Target, FeS cluster biogenesis domain-containing protein: MKITLDATAKKLIDHKLASQAGLLRLVYDTENCGCGMSGVPVLNIVSEPGPYDIPMDNEAYPFWIDKMQAVFFEEELSLKGEEPTGTFRLDGLSQFYKSNIPLVDRR

Starting minibinder: MTKKEFFEEIYKRADKRLRKRLERLYENGGEFLEILEELSEEELEVFERYKRGELSPNELFNEFAIILNRRVKVARQ

Here is the predicted structure of the unmutated complex.
């Protein structure tokens, strides 16, 4: 499973990591959507990977995902920074997933 | 009904794209699929909706995957 980051995404992440080391984690959050059958992509900064996480291949950061949540995403993802808001856009090869994705510090 | 029987039934009817998604779900579930072998009431209801023609194959997969993720999260605790 692979995720590529644009220059803006790296800039935003580097800013957050400058004060404290951390790992990136992609989350498919089904708990904050109520009882519906949908989820929301969220980015977290964490101190360590979860016990069931698998690595996401990329050139810049330690990046992780829960192996059961990985089934909701394509094998190759693209993460782009949204500089005015400090948020992110997530796309795959064949679909758009979400924009205005926050980076939430869970260290 | 077991999850293995469920996967086999859907796999027979699935197109190539859905078969790949089912294979990923089965592979990533691993030992938790064995622990959670029996379908829950919620999983059975999703399958009944599908049999009645109320869900597309992709909708069936997405709803089943969400329920399974929640059950696995509880089982991991």
């Amino acid at each position: 499973m692979k995720i590529t980051l644009d220059a803006t995404a790296k800039k935003l992440i580097d800013h957050k990591l400058a004060s404290q080391a951390g790992l990136l984690r992609l989350v498919y959050d089904t708990e904050n959507c109520g009882c519906g059958m949908s989820g929301v992509p969220v980015l977290n900064i964490v101190s360590e990977p979860g016990p069931y996480d698998i690595p996401m291949d990329n050139e810049a950061y330690p990046f992780w995902i829960d192996k059961m949540q990985a089934v909701f995403f394509e094998e190759e993802l693209s993460l782009k920074g949204e500089e005015p808001t400090g948020t992110f856009r997530l796309d795959g090869l064949s679909q758009f997933y979400k924009s205005n994705i926050p980076l939430v510090d869970r260290r | 009904m077991t999850k293995k029987e469920f996967f086999e039934e859907i796999y027979k009817r699935a197109d190539k794209r859905l078969r790949k998604r089912l294979e990923r779900l089965y592979e990533n579930g691993g030992e938790f699929l064995e622990i959670l072998e029996e379908l829950s009431e919620e999983e059975l209801e999703v399958f009944e909706r599908y049999k009645r023609g109320e869900l597309s194959p992709n909708e069936l997969f997405n709803e089943f995957a969400i329920i399974l993720n929640r059950r696995v999260k509880v089982a991991r605790q």

All structures, and the effect of every binder edit, are computed predictions rather than measurements.

## Mutant 1

The N28->F/A65->L variant is thought to leave the binder less able to bind. In the starting design, N28 hydrogen-bonds to the backbone of target K67 and A65 rests on target F72. Phenylalanine cannot make that bond, but the mutant has no reliable placement to show which edit matters.

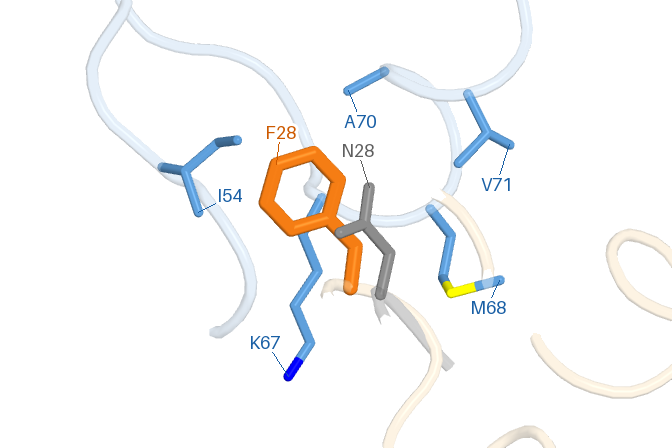
N28->F near target K67 and V71, with the old side chain gray, the new one orange and target residues blue. In every panel, a dashed line is a polar contact in that particular model; the text counts only contacts that most of the models share.

## Mutant 2

E63->W/N69->F is predicted to render the binder about as potent as before. W63 keeps the contact with target M37. F69 still touches target M68, but trades the bond to its backbone and the contact with target F72 for target Q69. Binder R21 gains backbone bonds to target V71 and F72, perhaps compensating. The starting design remains the current lead.

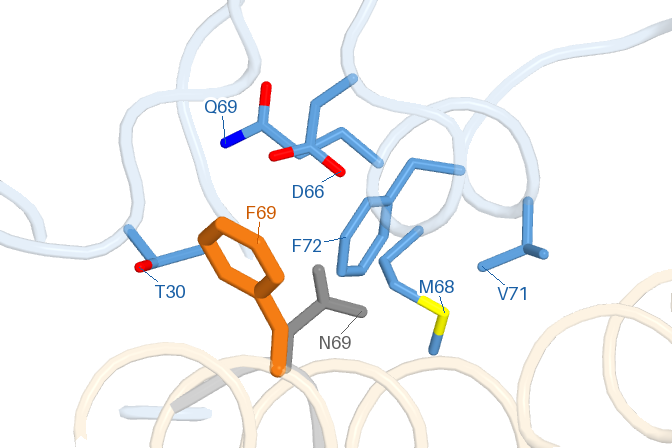
N69->F beside target M68, Q69 and F72.

## Mutant 3

L25->V/G29->M is expected to strongly disfavor binding. L25 lies against target V71, and G29 grazes target M68. Valine may fall short while methionine crowds a tight spot, though the mutant's position is uncertain.

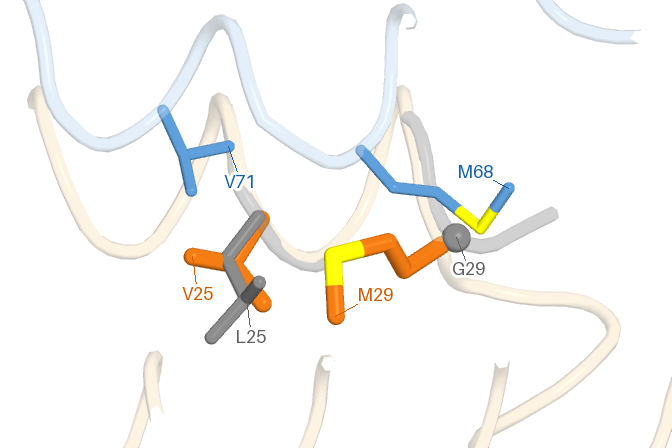
L25->V/G29->M near target M68 and V71.

## Mutant 4

F32->I/F61->W is likely a setback. The edits remove an aromatic ring from against target Y52 and enlarge one that brushes target V71. Either could spoil the fit, and no dependable complex emerges to separate them.

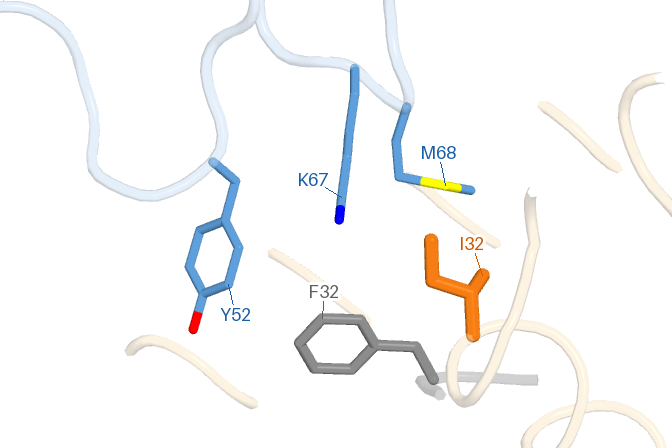
F32->I overlaid on the earlier pose, near target Y52 and M68.

## Mutant 5

The R24->E/R76->M variant is thought to be far less able to bind. R24 forms a salt bridge with target E75 and bonds to the target backbone at A70 and F73, while R76 pairs with target D66. The new pose is unresolved, but glutamate would plausibly repel E75, and methionine offers D66 no charge.

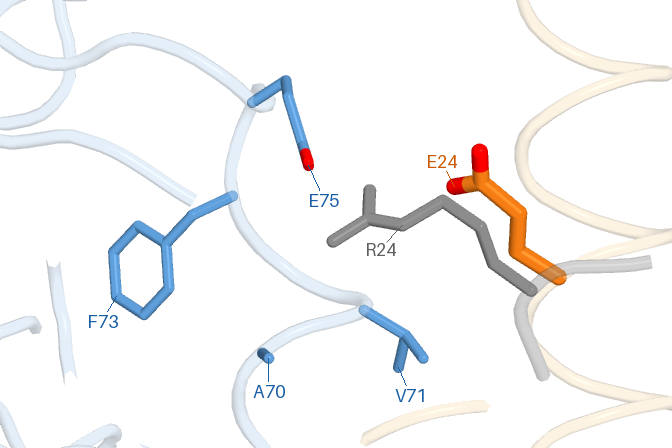
R24->E near target A70, F73 and E75.

## Mutant 6

R24->N/R76->K is predicted to render the binder far less potent, again without a settled pose. Avoiding a negative charge near target E75 and keeping a positive one for target D66 is not enough. Arginine's reach and hydrogen bonding probably matter at one or both sites.

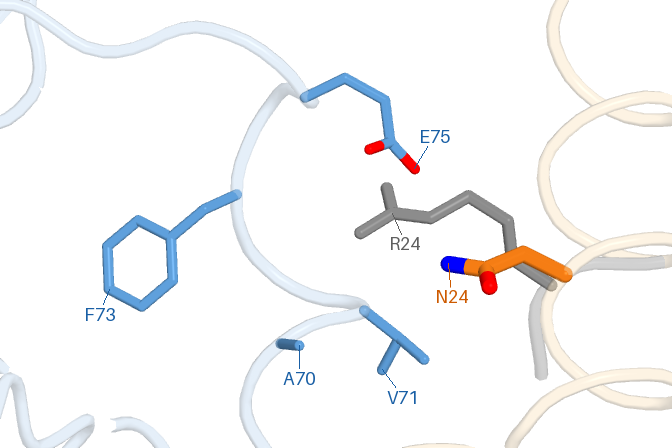
R24->N overlaid on the earlier pose, near target A70, F73 and E75.

## Mutant 7

E42->I/V72->W is expected to strongly disfavor binding. E42 only skims target M37, whereas V72 sits against target M68. Crowding by tryptophan is a reasonable suspect, although the new contacts cannot be trusted.

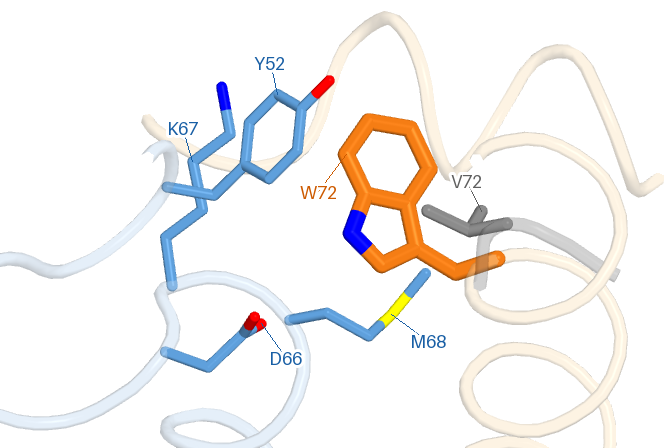
V72->W near target Y52, D66 and M68.

## Mutant 8

R17->S/F32->Y is likely an improvement and becomes the current lead. S17 brushes target E74, where R17 had no stable contact. Y32 only grazes target Y52 and M68, whereas F32 leaned on Y52. The benefit may be indirect: binder R21 now engages target F72 and the V71 backbone, and binder R24 reaches target M1.

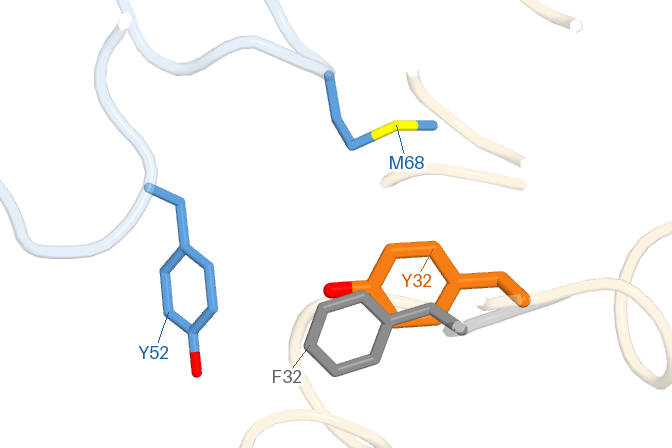
F32->Y beside target Y52 and M68.

## Mutant 9

The Y32->F/F64->Y variant is thought to leave the binder less able to bind. F32 settles back onto target Y52, and position 64 stays off the interface. Binder R21 and R24 lose their contacts with target F72 and M1 respectively, which may outweigh the restored ring contact.

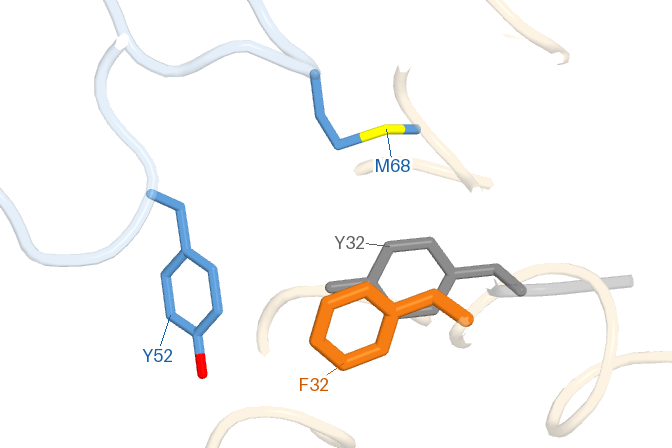
Y32->F beside target Y52 and M68.

## Mutant 10

R21->W/K73->E is predicted to render the binder far less potent, and its placement is unclear. Tryptophan probably cannot reproduce R21's bond to the backbone of target V71. Glutamate replaces K73's salt bridge to target E31 with a like charge.

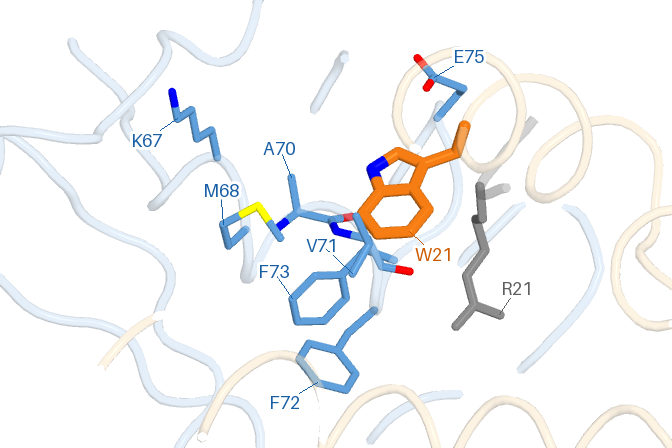
R21->W overlaid on the earlier pose, near target V71 and F72.

## Mutant 11

K20->H/A65->F is expected to strongly disfavor binding. H20 loses a faint contact with target E75. F65 reaches target Y28, M68 and Q69 as well as F72, but binder R21 loses its bond to target V71, and binder R24 leaves target M1 and A70. The ring may gain its contacts by displacing the neighboring helix.

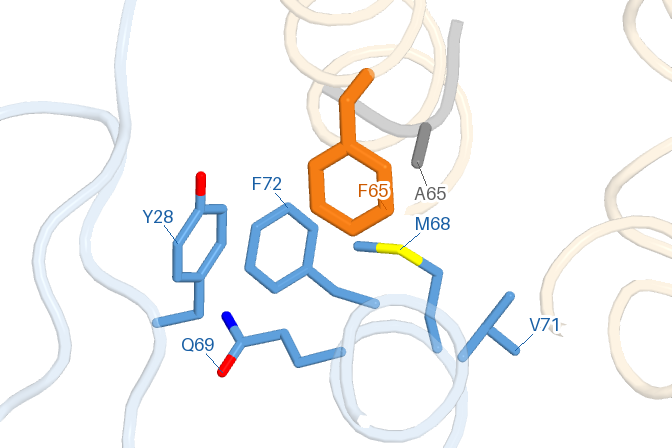
A65->F among target Y28, M68, Q69 and F72.

## Mutant 12

I66->F/K73->Q is likely a setback. F66 adds target T30 and M37 to the existing contacts with S38 and F72. Q73 exchanges the salt bridge to target E31 for a hydrogen bond to T30. Lost charge, added bulk or both could be responsible.

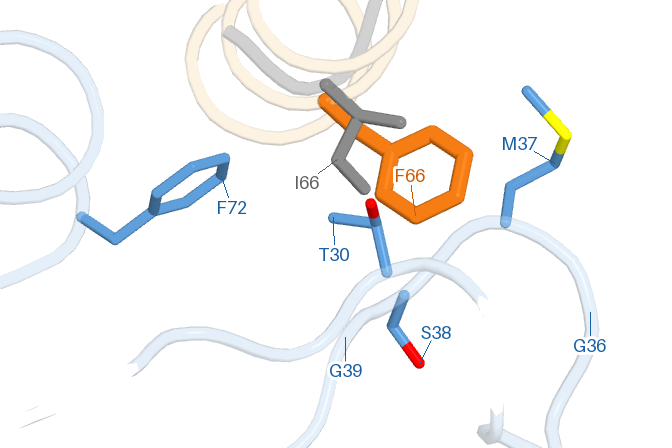
I66->F among target T30, M37, S38 and F72.

## Mutant 13

The Y32->H/I66->L variant is thought to be far better able to bind, and becomes the current lead. H32 gives up tyrosine's light contacts, L66 meets target S38 and F72 just as isoleucine did, and binder R24 picks up target V71. Leucine's branching may fit better, but the contacts do not explain so large a gain.

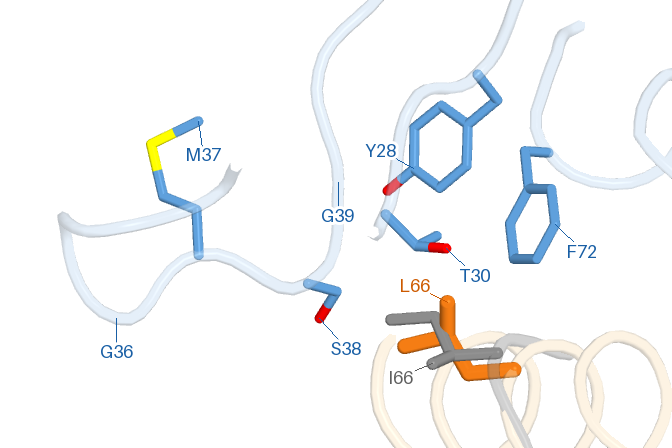
I66->L beside target S38 and F72.

## Mutant 14

G29->S/F61->W is predicted to render the binder far less potent, with no trustworthy pose. In the current lead, G29 skims target M68 and F61 rests on target V71. Both edits add bulk, as in mutants 3 and 4, suggesting limited room here.

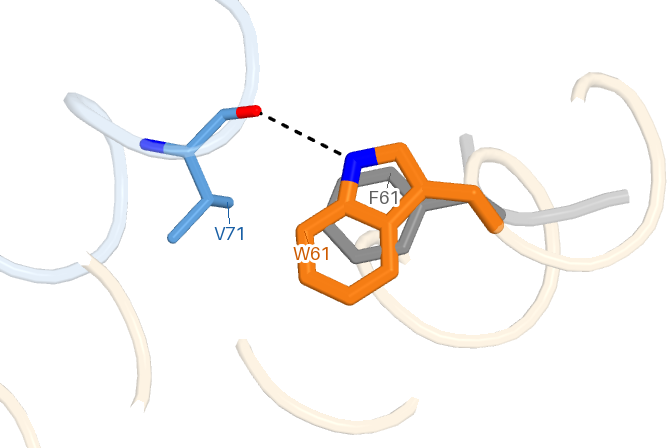
F61->W beside target V71.

## Mutant 15

R21->M/N69->M is expected to strongly disfavor binding. R21 and N69 bond to the target backbone at V71 and M68 respectively, and both touch target F72. The new arrangement is uncertain, but methionine's side chain can donate neither hydrogen bond.

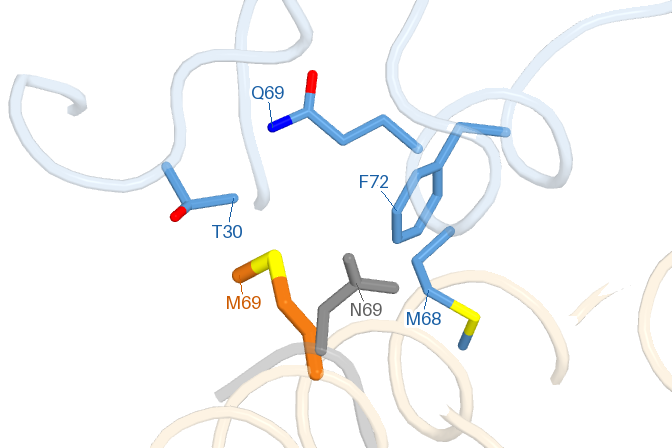
N69->M overlaid on the earlier pose, near target M68 and F72.

## Mutant 16

L22->I/A65->L is likely an improvement and becomes the current lead. Position 22 has no lasting target contact before or after. L65 spans target V71 and F72, where alanine met only F72, and binder N69 shifts its hydrogen bond from target M68 to T30. Leucine plausibly fills this hydrophobic patch without phenylalanine's crowding, although I22 may contribute and L65 did not rescue mutant 1.

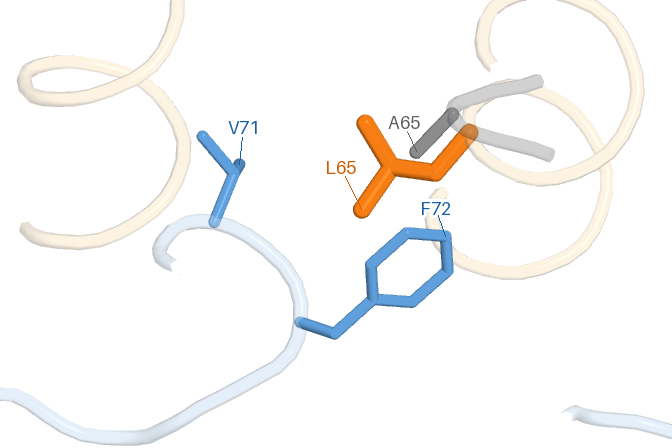
A65->L beside target V71 and F72.

## Mutant 17

The N28->F/L66->I variant is thought to leave the binder less able to bind. F28 gains target I54 but forfeits the bond to the backbone of target K67. I66 keeps target S38 and F72 while undoing part of mutant 13, so either edit could carry the cost.

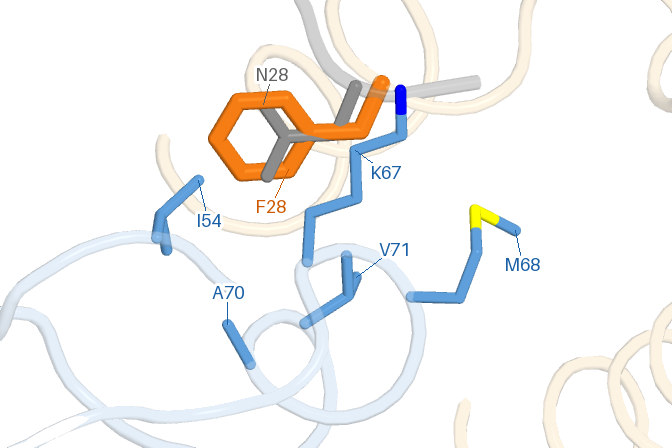
N28->F near target I54 and K67.

## Mutant 18

N28->F/F47->Y is predicted to render the binder less potent. F28 again trades the bond to target K67 for contact with target I54, while position 47 stays clear of the target. Every mutant carrying N28->F fares worse, which points to the lost hydrogen bond.

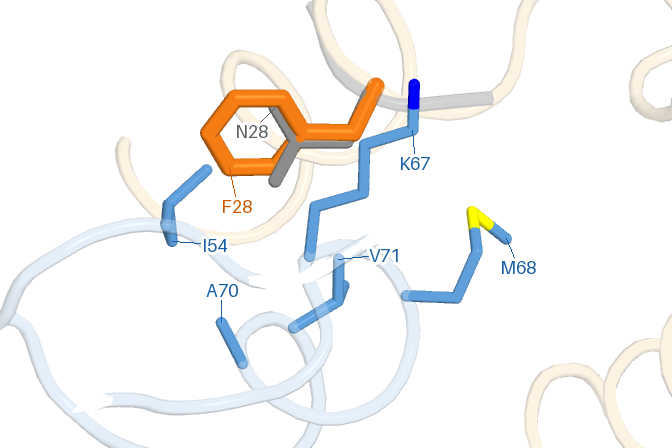
N28->F near target I54, K67 and V71.

## The resulting design

Mutant 16 is the best overall and is predicted to bind far better than the start. It carries R17->S/L22->I/F32->H/A65->L/I66->L.

Final sequence: MTKKEFFEEIYKRADKSLRKRIERLYENGGEHLEILEELSEEELEVFERYKRGELSPNELFNEFLLILNRRVKVARQ

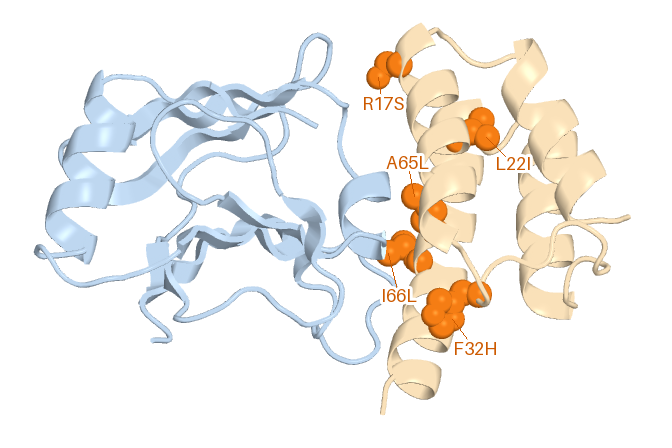
The final complex, with the target pale blue, the binder pale orange and side chains that differ from the start as orange spheres.

## What this target wants

The predictions favor moderately sized hydrophobic side chains over the target's helical M68, V71 and F72. Binder L25 and F61 cover V71, L65 and L66 cover F72, and L68 and V72 cover M68. Leucine looks preferable at binder positions 65 and 66, though each arrived with another edit. A direct contact from binder position 32 appears dispensable.

Around this patch, they favor positive charges facing the target's acids: binder R24 with target E75, K73 with E31, and R76 with D66. They also favor hydrogen-bond donors, with binder R21 and N28 reaching the target backbone at V71 and K67, and binder N69 reaching target T30. Position 69 seems more tolerant, since phenylalanine there was part of a neutral pair.

The predictions argue against removing those charges, making binder position 21 or 28 hydrophobic, enlarging G29, or placing tryptophan at 61 or 72 or phenylalanine at 65 or 66. These cautions all come from paired edits, but extra nonpolar contact repeatedly fails to improve the design when a salt bridge or backbone hydrogen bond is given up for a larger aromatic ring.